The target was the HYR domain of human sushi repeat-containing protein SRPX. Its binding site ran along an exposed β-strand and the following loop, with hydrophobic side chains in the middle and charged ones around them.

Target sequence: MEPPRIKCPSVKERIAEPNKLTVRVSWETPEGRDTADGILTDVILKGLPPGSNFPEGDHKIQYTVYDRAENKGTCKFRVKVRV

Starting sequence of the 93-residue minibinder: GKSGKKYRLNVFVKGRLIPYYFSTVKELKKILKKEVKLDDDRIKRIIKEFKDVEKDAFKAIFIRFKKDGERYDLLIQLAKEEPFPSPKEILND

The binder's third strand and the loop before it paired with the target through backbone hydrogen bonds, from binder Ala60, Phe62 and Arg64 to target Gly47, Leu45 and Val43. Its second helix faced target Asp42, Ile44, Lys46, Tyr66 and Lys72, and its tail lay over target Pro49. All structures and binding outcomes here were computed, not measured. Each variant was built on the running best and ranked against it.

Trial 1 changed the binder's lysine 59 to proline, glutamate 89 to asparagine and aspartate 93 to asparagine, all in loops. Lys59 had rested on target Leu48, Glu89 had grazed target Pro50, and Asp93 had no steady partner. Under these mutations, predicted affinity went up slightly, and the variant became the running best. None of the new side chains gained a firm contact, although binder Arg45 now reached target Ile44. Proline may have stiffened the approach to the pairing strand, but its effect was not isolated.

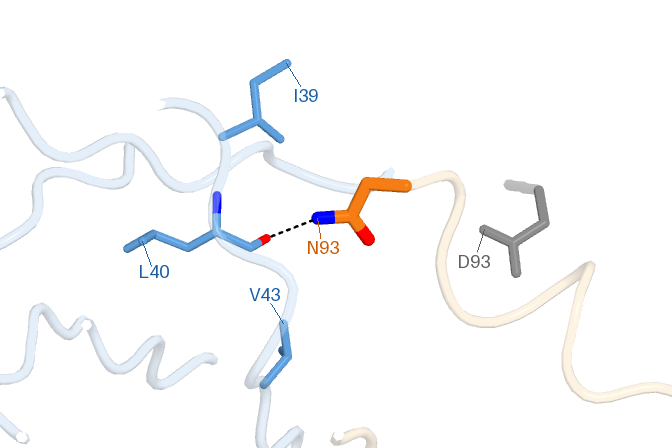
Aspartate 93 to asparagine, with the old binder laid onto the new pose, the old side chain gray, the new one orange, and target Ile39, Leu40 and Val43 blue. Only one of the repeated predictions is pictured each time, with dashes for its possible hydrogen bonds; the description keeps to bonds found in a majority of the models.

Trial 2 changed aspartate 52 to tryptophan in the second helix, where the aspartate had formed a salt bridge with target Lys46. Binding held steady in the model, and the mutation was set aside. Tryptophan lay against the same lysine, so packing may have made up for the lost charge pair.

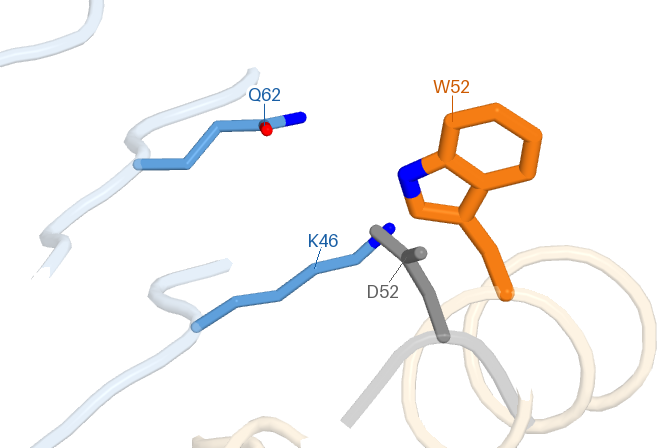
Aspartate 52 to tryptophan, with target Lys46 and Gln62.

Trial 3 combined aspartate 56 to glutamate, phenylalanine 62 to valine and phenylalanine 84 to tyrosine. In the running best, Asp56 on the helix had no stable contact, Phe62 touched target Leu45, and Phe84 in the tail touched target Pro49 and Ser52. According to the prediction, the binder was no better or worse at holding the target, and the set was not kept. Glu56 gained a salt bridge to target Lys60, while Val62 lost its side-chain packing and Tyr84 retained only target Pro49. Gains and losses may have cancelled.

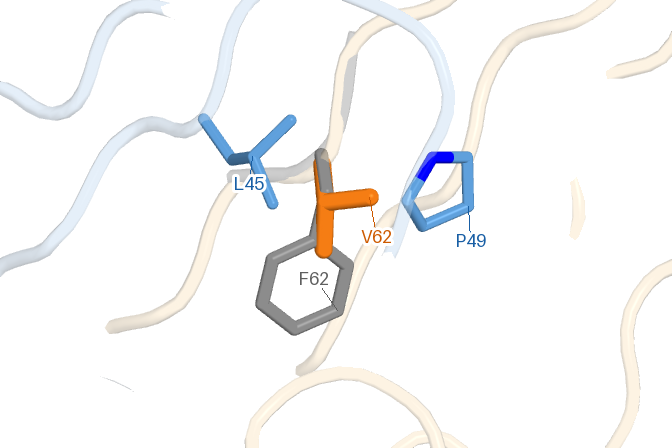
Phenylalanine 62 to valine, with target Leu45 and Pro49.

Trial 4 changed lysine 48 to glutamine, at a helix position whose positive charge had sat near target Lys72. With this modification, computed affinity held steady, so the lysine stayed. Glutamine removed the like-charge pairing but found no partner, suggesting that the repulsion had cost little.

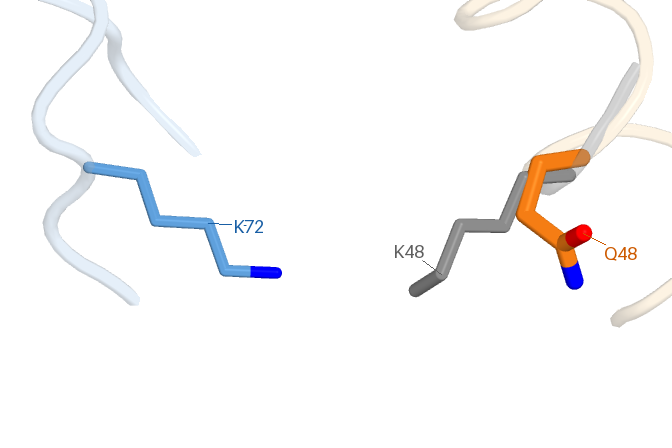
Lysine 48 to glutamine, with target Lys72.

Trial 5 changed phenylalanine 58 to tryptophan, isoleucine 63 to tyrosine and isoleucine 90 to phenylalanine. Loop residue Phe58 had touched target Leu48, Pro55 and His59, strand residue Ile63 had met target Ile44, and Ile90 in the tail had contacted target Thr29 and Pro49. What these mutations probably did was reduce predicted binding, and they were dropped. Tyr63 added a hydrogen bond to target Asp42, but Trp58 lost target His59, and binder Arg45 and Ile61 came off target Ile44. The bulkier rings may have disturbed the fit.

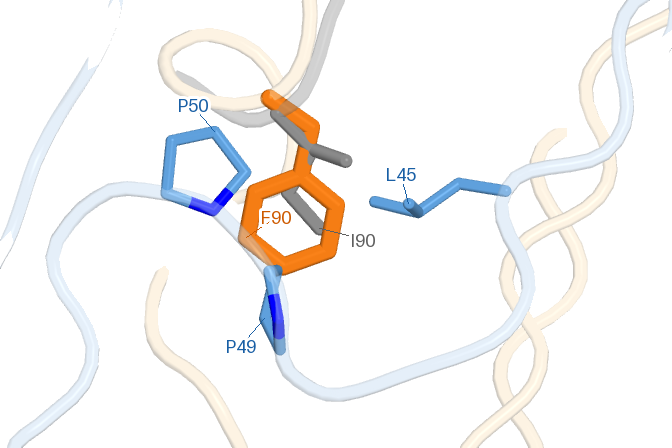
Isoleucine 90 to phenylalanine, with target Leu45, Pro49 and Pro50.

Trial 6 changed asparagine 92 to threonine, where the tail had only brushed target Thr29. Under this mutation, predicted affinity held steady, and the running best stood. Threonine made equally slight contact, as might be expected at a peripheral position.

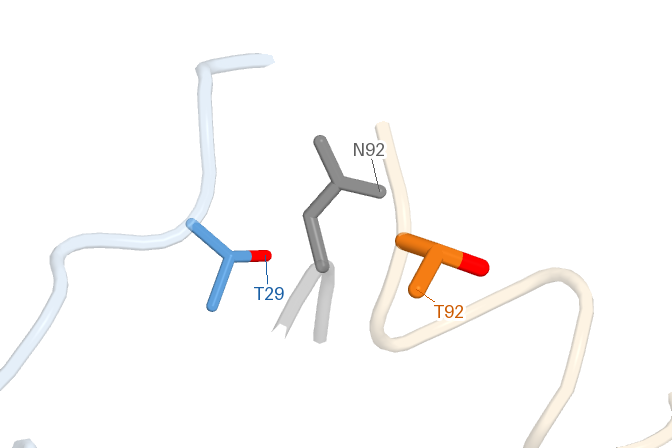
Asparagine 92 to threonine, with target Thr29.

Trial 7 tried glutamate 49 to valine, phenylalanine 62 to methionine and isoleucine 90 to threonine. Glu49 on the helix had lain across target Ile44 and formed a salt bridge with target Lys46, Phe62 had covered target Leu45, and Ile90 had held target Thr29 and Pro49. Binding probably dropped, according to the model, and nothing was carried forward. Met62 extended to target Pro49, but Val49 could not pair with the lysine, Thr90 disengaged, and binder Arg45 lost its bridge to target Asp42. Those losses plausibly outweighed the added packing.

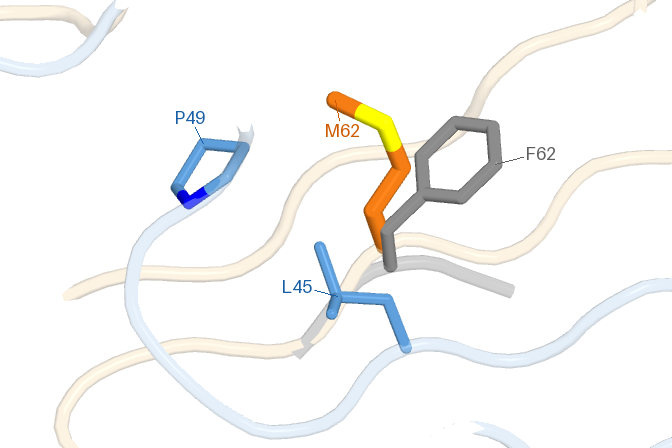
Phenylalanine 62 to methionine, with target Leu45 and Pro49.

Trial 8 changed valine 53 to tryptophan, arginine 64 to tryptophan and asparagine 89 to methionine. Val53 on the helix had touched target Lys46, Arg64 had bonded to target Val43 through its backbone, and Asn89 had skimmed target Pro50. The prediction rated the binder no better or worse at holding the target, so the set was left behind. Trp53 stayed on the lysine, Met89 had no steady contact, and Trp64 spread over target Thr29, Val43 and Leu45. Covering more surface was apparently not enough.

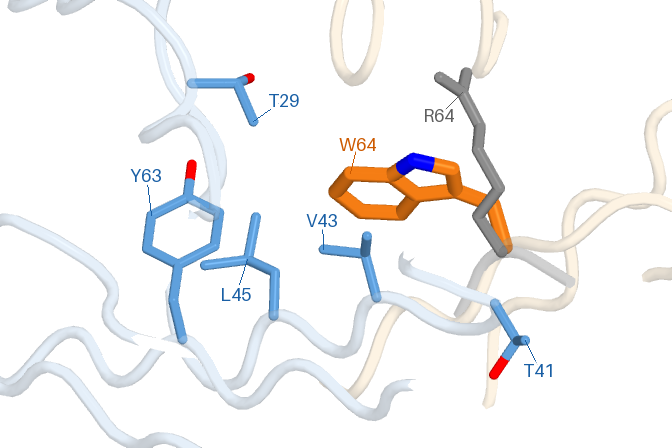
Arginine 64 to tryptophan, with target Thr29, Val43 and Leu45 among the residues drawn.

Trial 9 changed phenylalanine 62 to valine alone. The phenylalanine had met target Leu45 with both backbone and side chain. Through this single mutation, predicted affinity rose, and Val62 entered the running best. Valine kept both interactions, so the contacts did not explain the gain. Its branched side chain favors β-strands and may have steadied the pairing. Any such benefit depended on context, since it had not shown alongside the other mutations of trial 3.

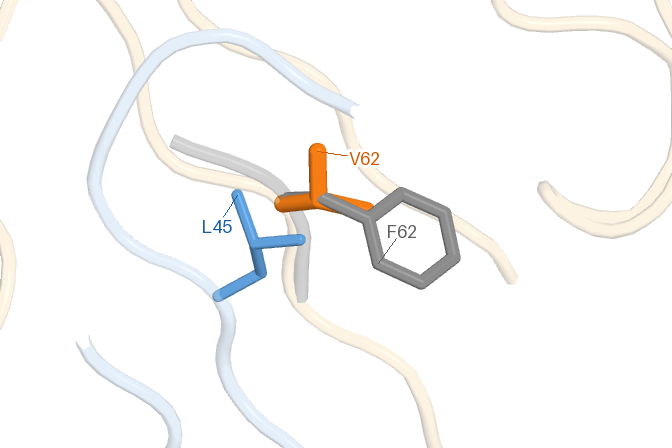
Phenylalanine 62 to valine, with target Leu45.

Trial 10 changed aspartate 41 to lysine, valine 53 to tyrosine and aspartate 56 to glutamate, all on the second helix. Asp41 had lacked a partner, Val53 had leaned on target Lys46, and Asp56 had made a backbone hydrogen bond to target Lys60. What the three did was boost modelled binding slightly, and all joined the running best. Lys41 formed a salt bridge with target Glu70, Glu56 added one with target Lys60, and binder Glu49 gained one with target Lys72, while Tyr53 scarcely reached target Lys46. Better charge matching along the helix was the likely reason, though no single mutation could be credited.

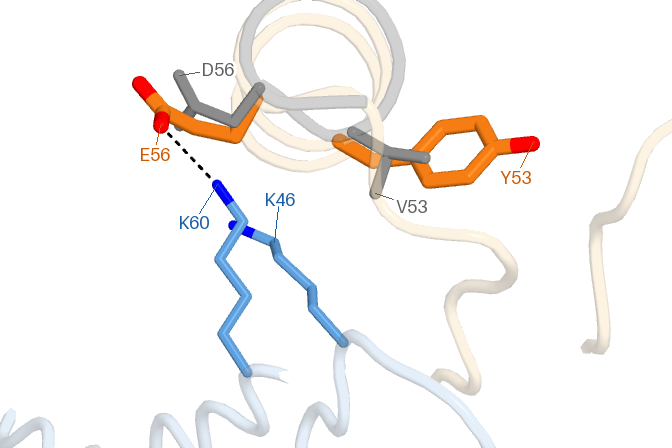
Aspartate 56 to glutamate and valine 53 to tyrosine, with target Lys46 and Lys60.

Trial 11 changed arginine 64 to glutamine, glutamine 77 to tyrosine and leucine 91 to isoleucine. Arg64 had paired with the backbone of target Val43, Gln77 on the fourth strand had no lasting contact, and Leu91 in the tail had touched target Leu45. Under these mutations, computed affinity stayed level, and none was kept. Gln64 preserved the backbone bond, which needs no particular side chain, while Tyr77 and Ile91 made no steady contact.

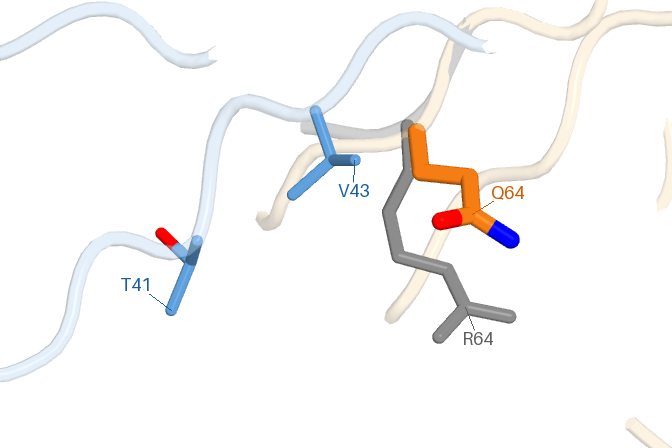
Arginine 64 to glutamine, with target Thr41 and Val43.

Trial 12 tried glutamate 56 to tyrosine, isoleucine 61 to glutamine and arginine 64 to tyrosine. Glu56 had bridged to target Lys60, strand residue Ile61 had sat against target Ile44 and Lys46, and Arg64 had supplied its backbone bond. Binding held steady in the model, leaving the running best in place. Tyr56 let go of the target and Gln61 kept only target Ile44, whereas Tyr64 added packing against target Thr29 and Val43. That packing may have offset the losses, or none of these contacts mattered much.

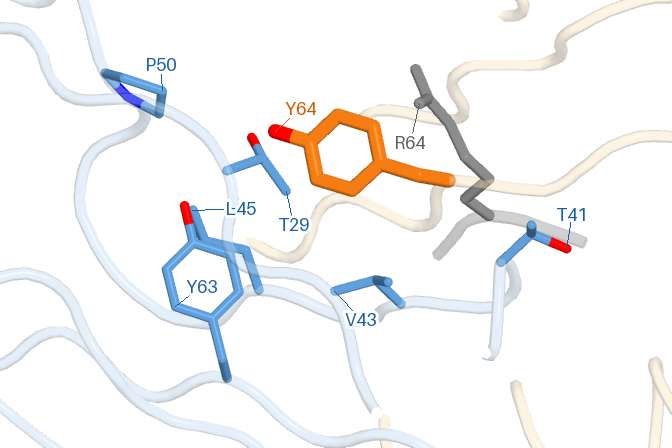
Arginine 64 to tyrosine, with target residues including Thr29, Val43 and Leu45.

Trial 13 changed glutamate 49 to methionine, phenylalanine 58 to arginine and phenylalanine 84 to tryptophan. Glu49 had bridged target Lys46 and Lys72 and hydrogen-bonded to target Tyr66. Phe58 had nestled among target Lys46, Gly47, Lys60 and Gln62, and Phe84 had covered target Leu48 and Pro49. According to the prediction, the binder became far worse at holding the target, and the variant was discarded. Met49 retained only target Ile44 and Arg58 only target Lys46, although Trp84 kept its predecessor's contacts. Removing a negative charge and adding a positive one probably suited this lysine-rich patch poorly.

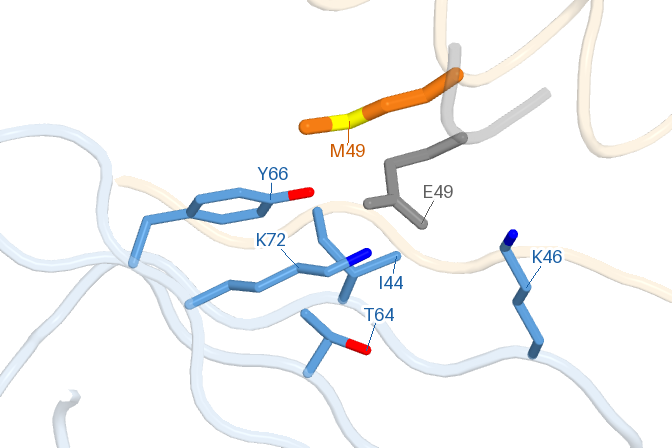
Glutamate 49 to methionine, with target Ile44, Lys46, Thr64, Tyr66 and Lys72.

Trial 14 changed arginine 45 to isoleucine, glutamate 49 to tyrosine and proline 59 to glutamine. Arg45 on the helix had paired with target Asp42 and Glu70, Glu49 with target Lys46 and Lys72, and Pro59 had lain against target Gly47 and Leu48. With the binder so modified, its predicted affinity fell, and the running best was unchanged. Ile45 lost touch with the target, Tyr49 held target Ile44 and Tyr66 but neither lysine, and Gln59 hydrogen-bonded to target His59. The missing salt bridges in the middle of the helix were the likeliest cause.

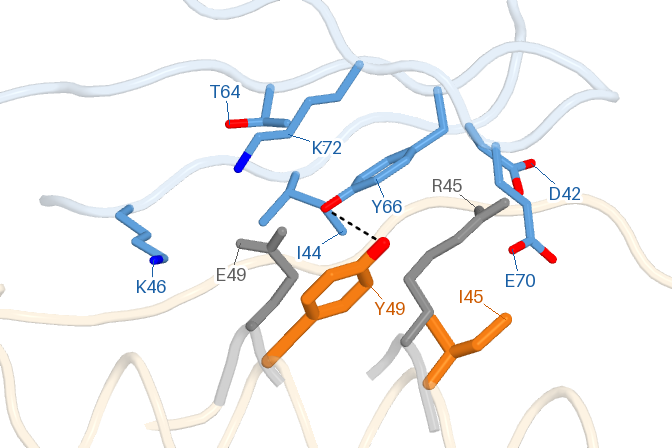
Glutamate 49 to tyrosine and arginine 45 to isoleucine, with target residues including Asp42, Lys46, Tyr66, Glu70 and Lys72.

Trial 15 changed arginine 42 to histidine, alanine 60 to histidine and phenylalanine 65 to tyrosine. Arg42 on the helix had bridged to target Asp42, Ala60 had bonded to the backbone of target Gly47, and strand residue Phe65 had grazed target Thr41 and Asp42. What these mutations did was leave predicted binding as it was, and they were not adopted. His42 lost the bridge, His60 kept the backbone bond and reached target Pro49, and Tyr65 remained marginal. The bridge may have been dispensable because binder Arg45 engaged the same aspartate.

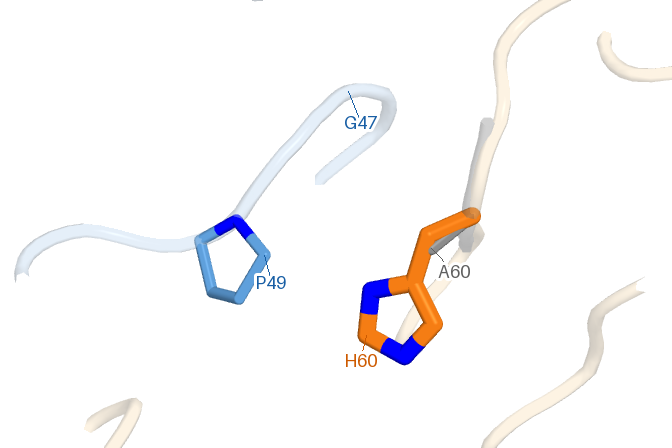
Alanine 60 to histidine, with target Gly47 and Pro49.

Trial 16 changed lysine 41 to glutamate, arginine 45 to lysine and glutamate 49 to arginine. Lys41 had paired with target Glu70, Arg45 with target Asp42 and Glu70, and Glu49 with target Lys46 and Lys72. Under these mutations, modelled affinity held steady, and the running best was retained. Glu41 disengaged, but Lys45 and Arg49 both bridged to target Glu70, Arg49 still lay on target Ile44 and Tyr66, and binder Glu56 took over target Lys46. The charge network appeared to have compensated by changing partners.

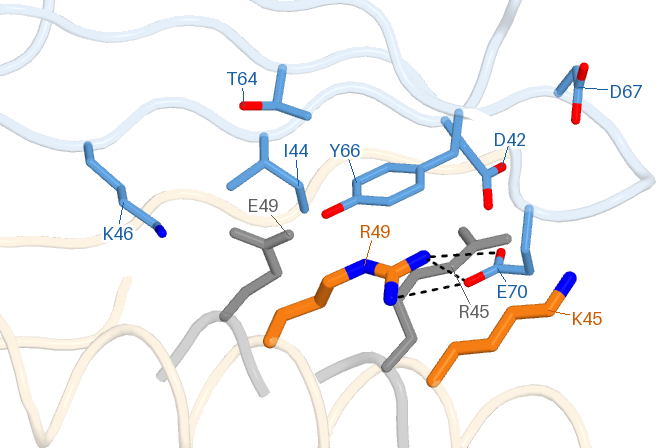
Glutamate 49 to arginine and arginine 45 to lysine, with target residues including Asp42, Ile44, Lys46, Tyr66 and Glu70.

Trial 17 tried lysine 41 to glutamate, phenylalanine 58 to glycine and alanine 60 to asparagine. Lys41 had bridged to target Glu70, Phe58 had lain among target Lys46, Gly47, Lys60 and Gln62, and Ala60 had paired with target Gly47. Binding dropped sharply in the model, and the set was rejected. Gly58 made no steady contact and Glu41 sat beside the like-charged target Glu70, although Asn60 added a hydrogen bond to target Gly47. Since Glu41 had been tolerated in trial 16, albeit with different neighbors, losing the ring and loosening its loop was the stronger suspect.

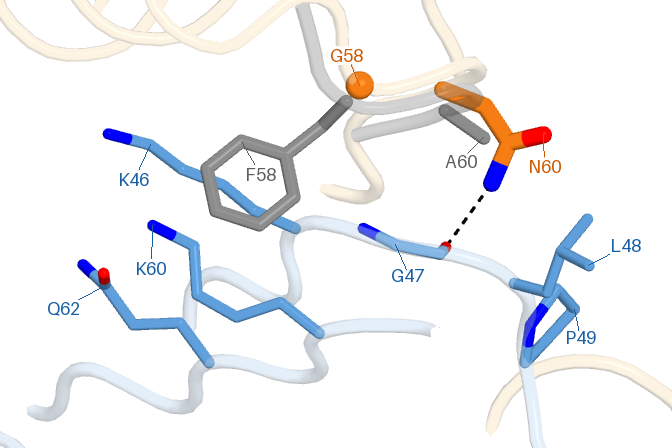
Alanine 60 to asparagine and phenylalanine 58 to glycine, with target residues including Lys46, Gly47, Lys60 and Gln62.

The best design overall was the variant from trial 10, which was predicted to bind far better than the start, with a confidently modelled interface. It carried Pro59, Asn89 and Asn93 from trial 1, Val62 from trial 9, and Lys41, Tyr53 and Glu56 from trial 10.

Final sequence: GKSGKKYRLNVFVKGRLIPYYFSTVKELKKILKKEVKLDDKRIKRIIKEFKDYEKEAFPAIVIRFKKDGERYDLLIQLAKEEPFPSPKNILNN

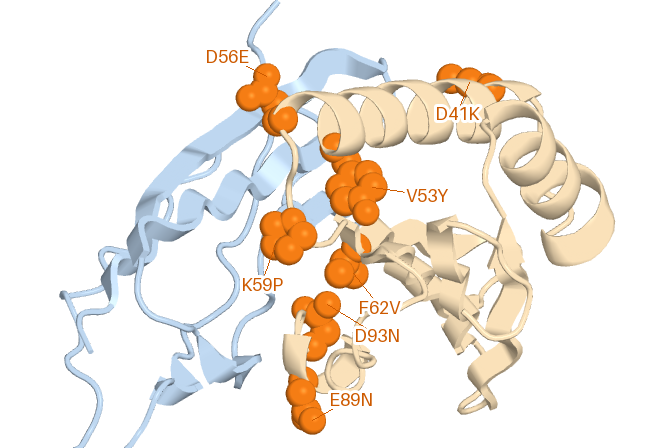
The whole final complex, with the target pale blue, the binder pale orange and the side chains that differ from the start as orange spheres.

The predictions favored a binder that paired its backbone at positions 60, 62 and 64 with the target's exposed strand. Valine was preferred to phenylalanine at binder position 62, the only gain traced to a single mutation, whereas position 64 accepted varied side chains. In the best design, binder Ile61 and Ile63 covered target Ile44, and binder Phe84 and Ile90 covered target Pro49. Phenylalanine was favored at binder position 58: variants with tryptophan, arginine or glycine there ranged from probably worse to far worse, though each carried other mutations too.

Along the binder's helix, the predictions favored long, charged side chains with opposite charges within reach: Lys41 and Arg45 toward the target's Asp42 and Glu70 patch, Glu49 toward target Lys46 and Lys72, and Glu56 toward target Lys60. Rearranging those charges was tolerated when new salt bridges formed. The predictions argued against uncharged replacements at binder positions 45 and 49, against giving up Phe58, and against relying on larger aromatic rings merely to cover more of the target.